Side-chain substitutions in a minibinder against a GCAxxG_C_C family protein

The target is a C_GCAxxG_C_C family protein from Chloroflexota.

Target sequence: MGDLQSFKAATVLAGGVARRGETCGALLGALMGLGLASGREKMEDTGQYRQAMEPAQRIAQRFQEEIQARFDTELPGDTTLCRDLQAAIYGRGYDMNNPDDYKAFLEAGGHSDKGCPLVCGIAARVAGEELIE

Starting binder sequence: NNFDKLSKKEDKLEMADFLEDVLNVTLDFVKENKGNFSNFELVKHIVKWVDERSDKISEKSKTLLLIAIIIFGSLENVTMFILAIKEIIKEFRQ

All structures and binding effects described here are model predictions, and experiments might show something different.

1. Lys60Arg/Ile67Thr/Glu91Leu alters helices 3 and 4 of the starting binder. Lys60 lies against target Leu131 and Ile132, Ile67 covers target Ala30, Gly33 and Ala124, and Glu91 forms salt bridges with target Arg70 and Arg125. Predicted affinity is lower, so the start remains the current lead. Of those partners, Arg60 keeps only Ile132 and Thr67 only Gly33, while Leu91 touches Arg125 without pairing charges. A small polar threonine probably suits this nonpolar patch poorly, though its effect is not isolated.

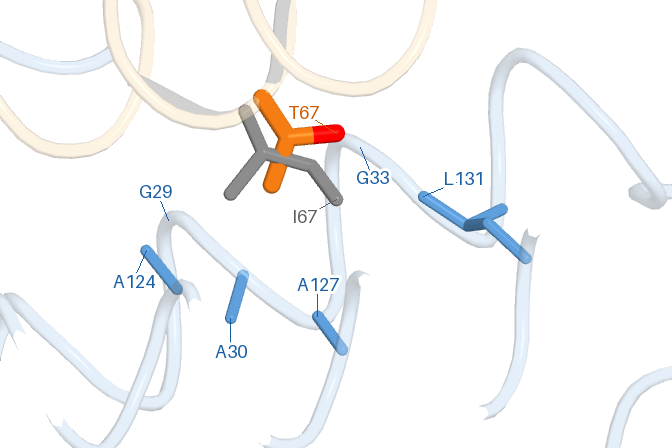
Ile67Thr near target Ala30, Gly33 and Ala124, with the old side chain gray, the new one orange and target residues blue. Each close-up shows one of several predicted models, with close polar atoms joined by dashes; the discussion ignores those that don't recur across predictions.

2. In Lys8Trp/Lys60Phe/Phe92Ile, Lys8 of helix 1 starts out touching target Ile132 and pairing with Glu133, Lys60 meets target Leu131 and Ile132, and Phe92 of helix 4 rests on target Arg125 and Gly128. The variant ranks lower. Trp8 reaches target Glu129 but forfeits the salt bridge, Phe60 loses Leu131, and Ile92 only grazes Arg125. Any of these losses could contribute.

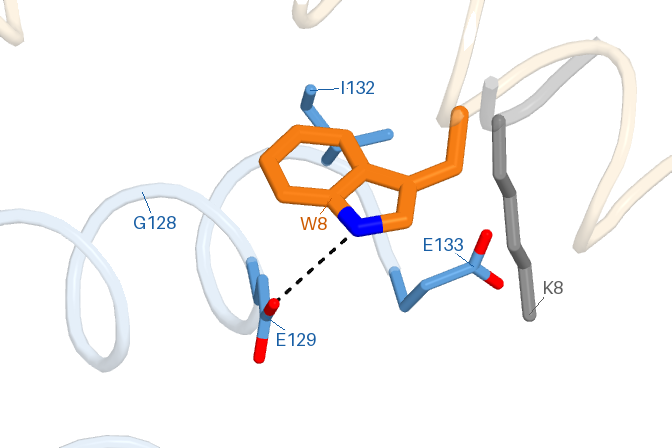
Lys8Trp beside target Glu129, Ile132 and Glu133.

3. Glu91Gln removes the charge that pairs with target Arg70 and Arg125. Predicted binding is essentially unchanged, and the current lead keeps glutamate. Gln91 still lies against Arg125 and hydrogen-bonds to it, suggesting that a neutral polar group can stand in for the acid.

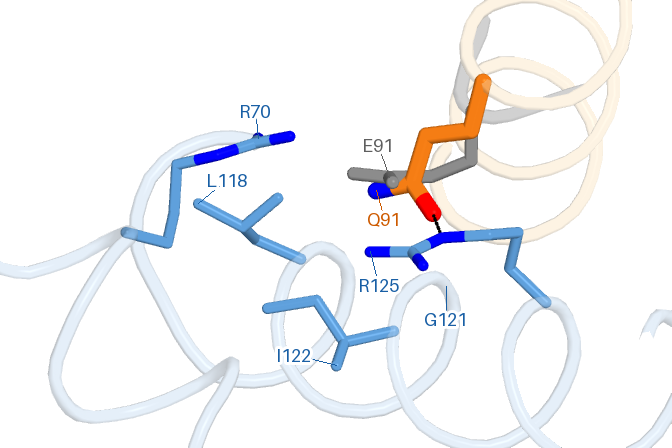
Glu91Gln with target Arg70 and Arg125.

4. Ile67Trp puts a large aromatic side chain where helix 3 meets target Ala30, Gly33 and Ala124. Predicted binding is reduced. Trp67 hydrogen-bonds to the Gly33 backbone and reaches target Leu34, Ala127 and Leu131, but binder Lys60 and Leu66 lose contacts. The ring may be too bulky for the helix to settle as before.

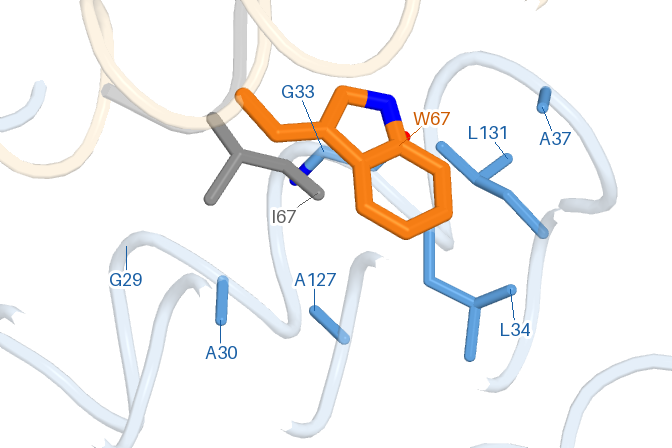
Ile67Trp among target Gly33, Leu34, Ala127 and Leu131.

5. Lys60Gln shortens and neutralizes the helix 3 side chain beside target Leu131 and Ile132. It ranks about level with the current lead and is not kept. Gln60 scarcely reaches either residue, so the lysine's packing appears to contribute little.

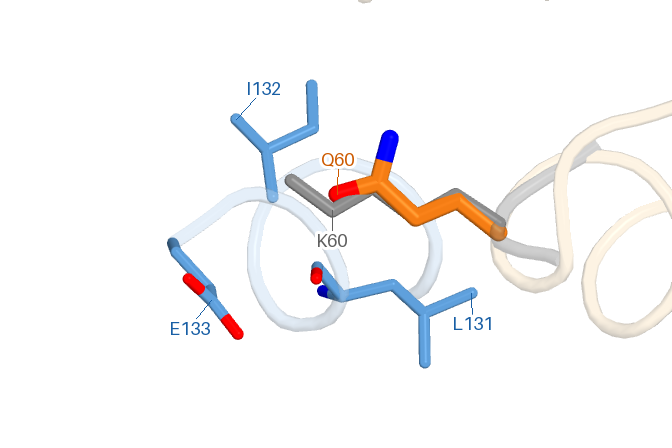
Lys60Gln near target Leu131 and Ile132.

6. Leu83Arg replaces a helix 4 leucine that touches target Asp113 and Pro117. Predicted affinity is higher, and this variant becomes the current lead. Arg83 stays against Pro117 and hydrogen-bonds to the backbone of target His111. Arginine's long stem and polar tip plausibly let it both pack and bond to this loop.

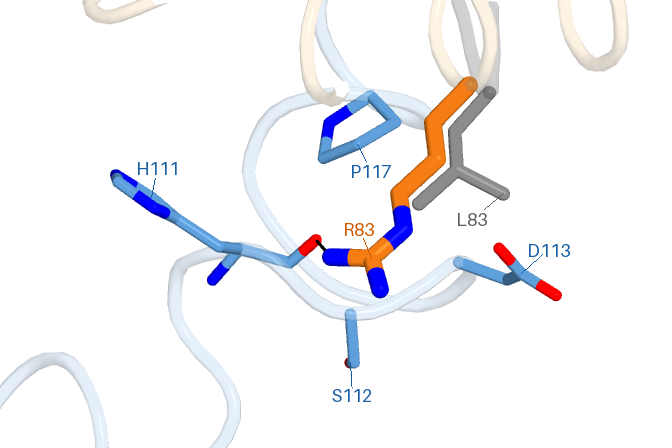
Leu83Arg with target His111, Asp113 and Pro117.

7. Ile88Val trims a carbon from a helix 4 side chain resting on target Gly121 and Ala124. The design ranks lower. Val88 keeps Ala124 and picks up target Arg125 but leaves Gly121. Since glycine has no side chain, covering it may take more reach than valine supplies in this design.

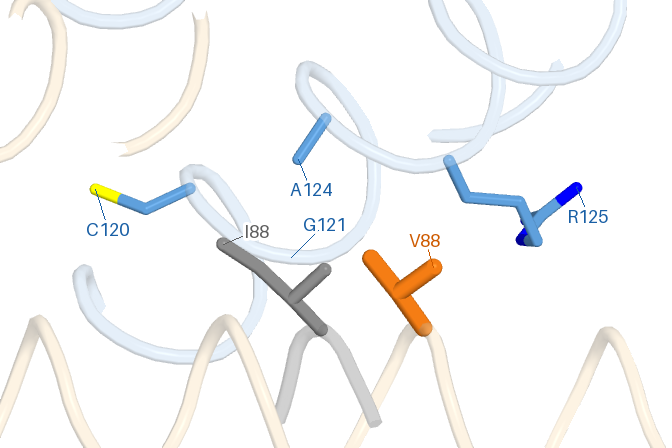
Ile88Val opposite target Gly121, Ala124 and Arg125.

8. Lys34Ala/Ile88Val/Glu91Gln changes a loop lysine with no lasting target contact, the isoleucine over target Gly121 and Ala124, and the glutamate paired with target Arg70 and Arg125. Predicted binding is reduced. Ala34 makes no stable contact either, Gln91 hydrogen-bonds to Arg125, and Val88 again leaves Gly121. Rounds 3 and 7 point to valine as the likeliest cause.

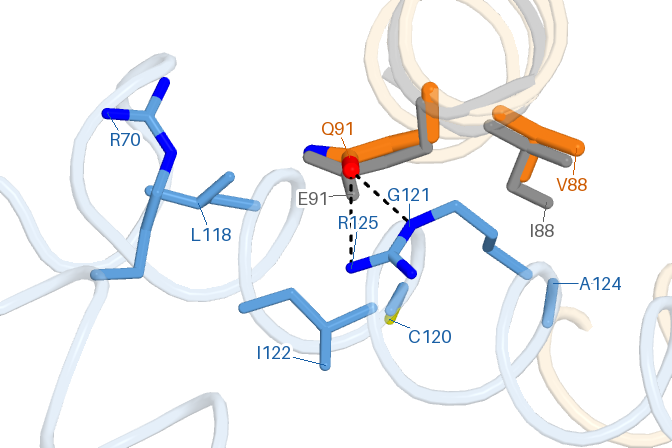
Ile88Val/Glu91Gln with target Arg70, Gly121, Ala124 and Arg125.

9. Asp11Gln/Arg83Leu/Ala84Phe involves Asp11 of helix 1, against target Ile132; Arg83, bonded to the target His111 backbone; and Ala84 of helix 4, against target Cys120. Predicted binding is improved, and all three substitutions pass into the current lead. Gln11 keeps its contact, Leu83 returns to target Asp113 and Pro117, and Phe84 spreads across target Pro117, Cys120 and Gly121. A ring filling space that alanine left open is a plausible explanation, but Phe84 is not tested alone.

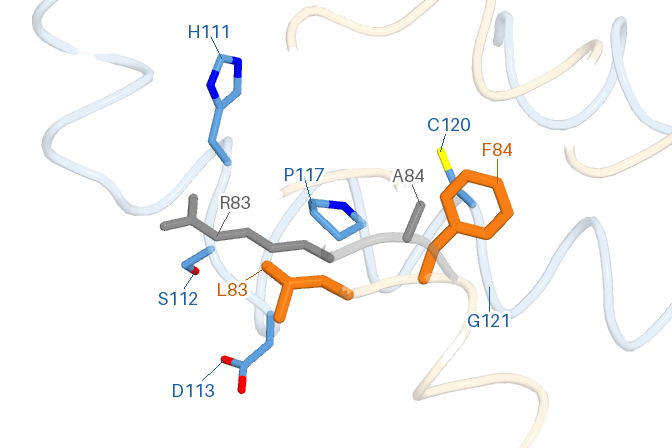
Arg83Leu/Ala84Phe near target His111, Pro117, Cys120 and Gly121.

10. Val47Ile/Leu75Tyr/Asn77Gln enlarges three side chains. Val47 of helix 2 skims target Asp3 and Leu4; in the loop after helix 3, Leu75 touches target Cys120 and Asn77 just reaches target His111. Predicted affinity is lower. Each new residue packs more extensively, with Tyr75 adding target Gly25, Ala26 and Cys116, but binder Gly73 loses its backbone hydrogen bond to target Thr11, and binder Ser74 leaves target Leu13. The extra bulk may shift the loop.

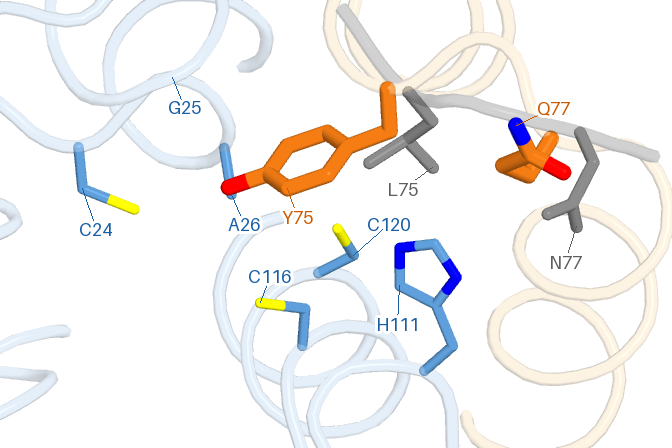
Leu75Tyr/Asn77Gln among target Gly25, Ala26, His111, Cys116 and Cys120.

11. Lys12Glu/Val43Met/Leu75Met replaces a helix 1 lysine that pairs with target Glu129 and touches Ile132, a helix 2 valine on target Leu4 and Phe7, and the loop leucine on target Cys120. This combination ranks lower. The methionines keep the old partners, whereas Glu12 sets a negative charge beside Glu129. Trading attraction for repulsion is the most evident liability, although the methionines may also matter.

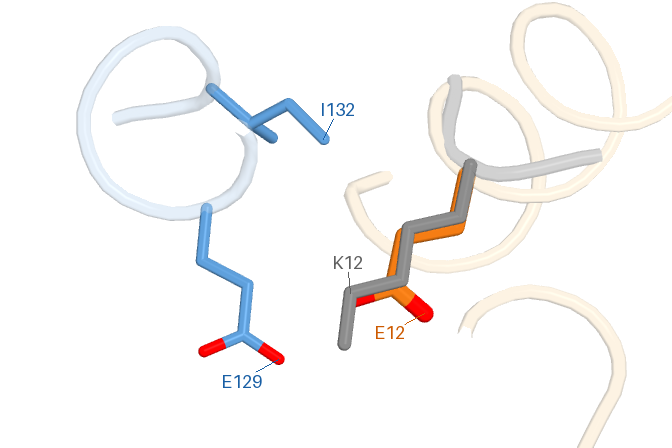
Lys12Glu beside target Glu129 and Ile132.

12. Ile71Val shortens a helix 3 residue nestled among target Ala26, Gly29, Cys120 and Ala124. Predicted binding is reduced. Val71 gains target Ala30 but no longer reaches Ala124. Isoleucine probably spans the space between these two target helices more fully.

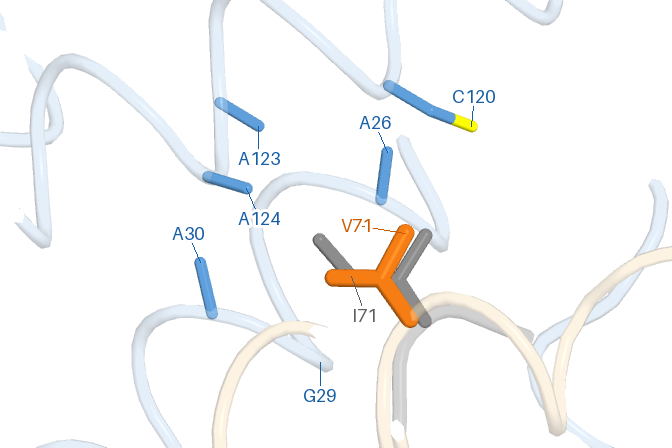
Ile71Val among target Ala26, Gly29, Ala30, Cys120 and Ala124.

13. Phe72Ile exchanges the helix 3 ring that meets target Phe7 for a branched aliphatic group. Predicted affinity is far lower. Ile72 still touches Phe7, while binder Gly73 loses its bond to target Thr11 and binder Ser74 moves from target Leu13 to Ala14. Ring-to-ring packing may be important, but the contacts alone do not explain so large a drop.

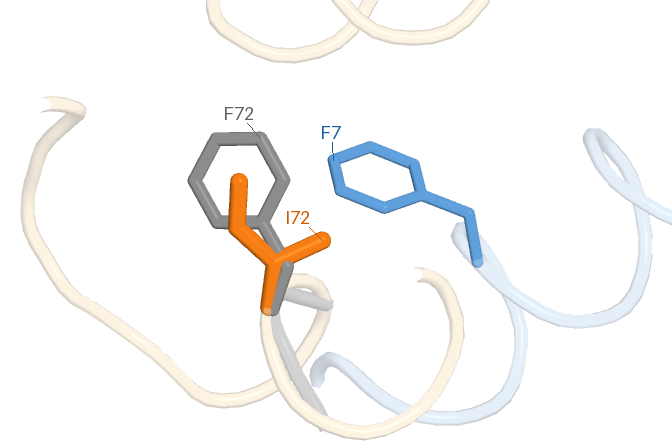
Phe72Ile next to target Phe7.

14. Phe40Ala removes a helix 2 ring lying against target Leu4, Phe7 and Lys8. Predicted binding is about the same, and Phe40 stays in the current lead. Ala40 only brushes Leu4 and Phe7, so this ring seems dispensable despite its broad contact. The bond from binder Gly73 to target Thr11 disappears here too, making it a doubtful sole explanation for rounds 10 and 13.

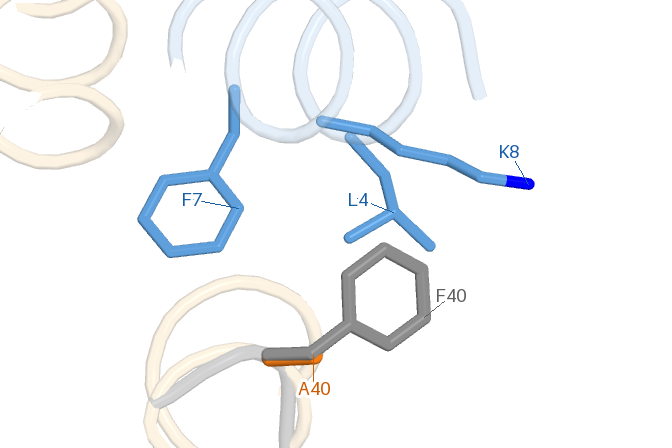
Phe40Ala with target Leu4, Phe7 and Lys8.

15. Ile88Val/Glu91Gln/Phe92Leu reworks the end of helix 4. Here Ile88 touches target Ala124, Glu91 pairs with target Arg70 and lies along Arg125, and Phe92 covers target Arg125, Gly128 and Glu129. The variant ranks higher and becomes the current lead. Val88 meets target Gly121, Ala124 and Arg125; Gln91 touches target Ile122 and hydrogen-bonds to Arg125; Leu92 keeps Arg125; and binder Phe84 extends to Ala124. Unlike in rounds 7 and 8, valine now has Phe84 and Leu92 as neighbors, which may let the helix sit closer. No single substitution can take the credit.

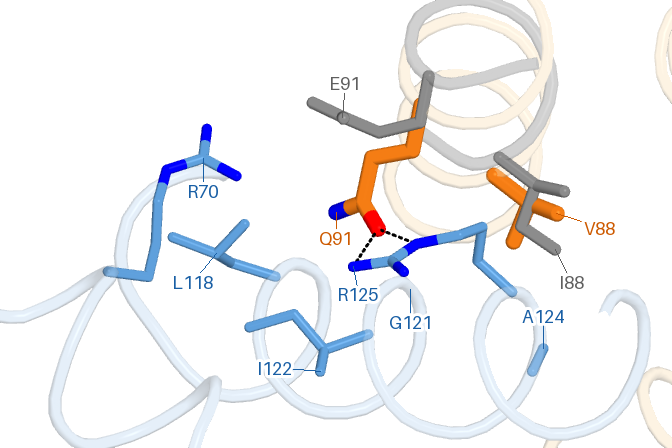
Ile88Val/Glu91Gln facing target Gly121, Ile122, Ala124 and Arg125.

16. Val43Trp greatly enlarges the helix 2 residue on target Leu4 and Phe7. The result is lower predicted affinity. Trp43 adds target Gly2 and Asp3, but binder Val47, Leu66 and Ile69 all lose Asp3. As in round 4, tryptophan seems to gain contacts at its neighbors' expense.

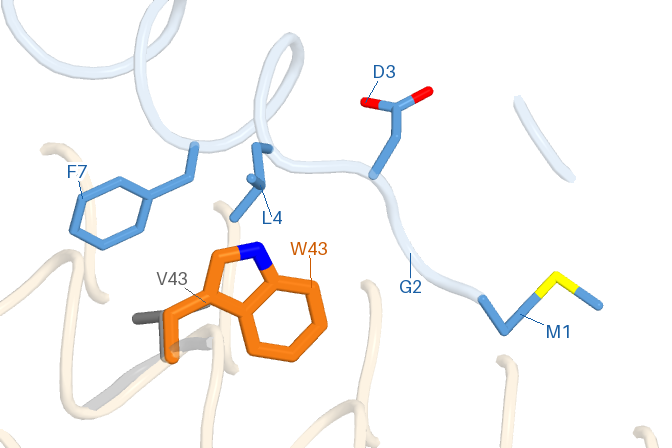
Val43Trp near target Gly2, Asp3, Leu4 and Phe7.

17. Phe40Tyr/Leu83Gly/Leu92Phe changes the ring on target Leu4, Phe7 and Lys8, the leucine on target Ser112, Asp113 and Pro117, and the leucine on target Arg125. Predicted binding is reduced. Tyr40 keeps the same partners, Gly83 has little contact left, and Phe92 regains target Gly128, while binder Leu64 and Phe84 leave target Ala124. Glycine may cost both packing and helix stability, and the larger Phe92 may disturb the fit from round 15.

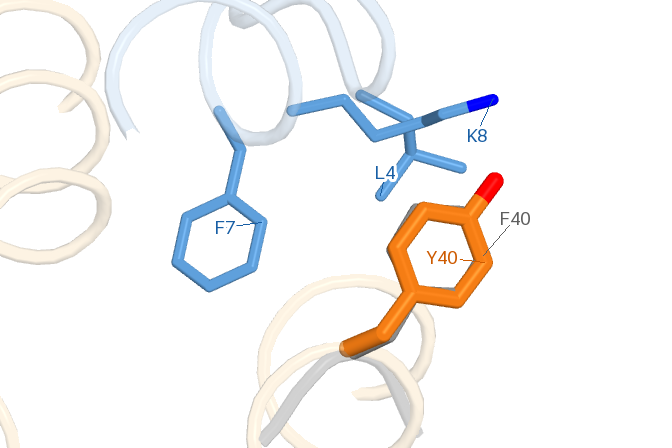
Phe40Tyr beside target Leu4, Phe7 and Lys8.

18. Glu76Ala cuts back a loop residue that touches target His111. Predicted binding is effectively unchanged, and the substitution is not carried forward. Ala76 makes only glancing contact with target Tyr102 and His111, suggesting that the glutamate adds little.

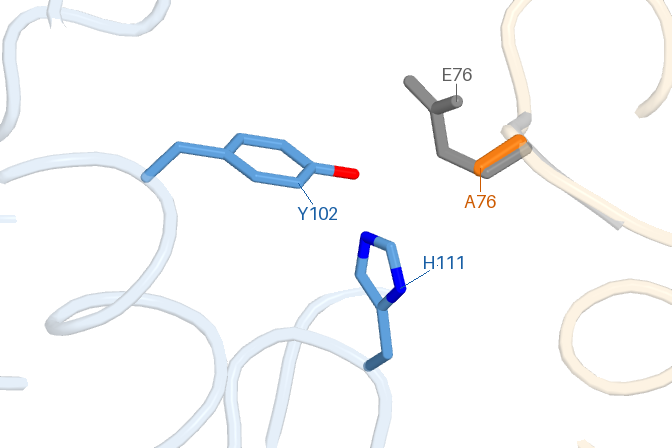
Glu76Ala with target Tyr102 and His111.

The best design overall is that of round 15, which carries Asp11Gln/Ala84Phe/Ile88Val/Glu91Gln/Phe92Leu. It ranks far higher than the start, and its interface is predicted with confidence.

Final binder sequence: NNFDKLSKKEQKLEMADFLEDVLNVTLDFVKENKGNFSNFELVKHIVKWVDERSDKISEKSKTLLLIAIIIFGSLENVTMFILFIKEVIKQLRQ

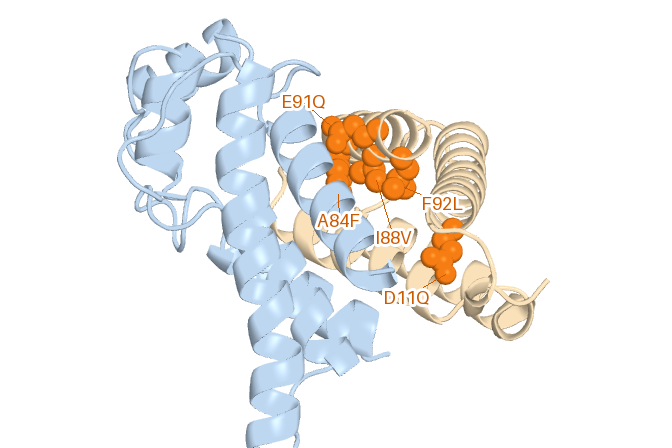
The final complex, with the target pale blue, the binder pale orange and side chains that differ from the start as orange spheres.

For this target, the predictions favor a closely fitted nonpolar core. On binder helix 3, that means isoleucine at 67 and 71 against the target's alanine- and glycine-rich helices, and especially phenylalanine at 72 against target Phe7. On helix 4, they favor Phe84 over target Pro117, Cys120 and Gly121, together with Val88, Gln91 and Leu92 around target Arg125; valine at 88 is favored only in that company. Position 83 accommodates leucine or arginine, with arginine ranking higher in the only direct comparison, and a positive residue at 12 appears to suit target Glu129.

Binder positions 40, 60 and 76 tolerate smaller side chains. The predictions disfavor tryptophan at 43 or 67, valine at 71 and isoleucine at 72. Less certainly, since the evidence comes from combined substitutions, they also disfavor an acid at 12, threonine at 67, extra bulk in the loop at 75 and 77, and glycine at 83.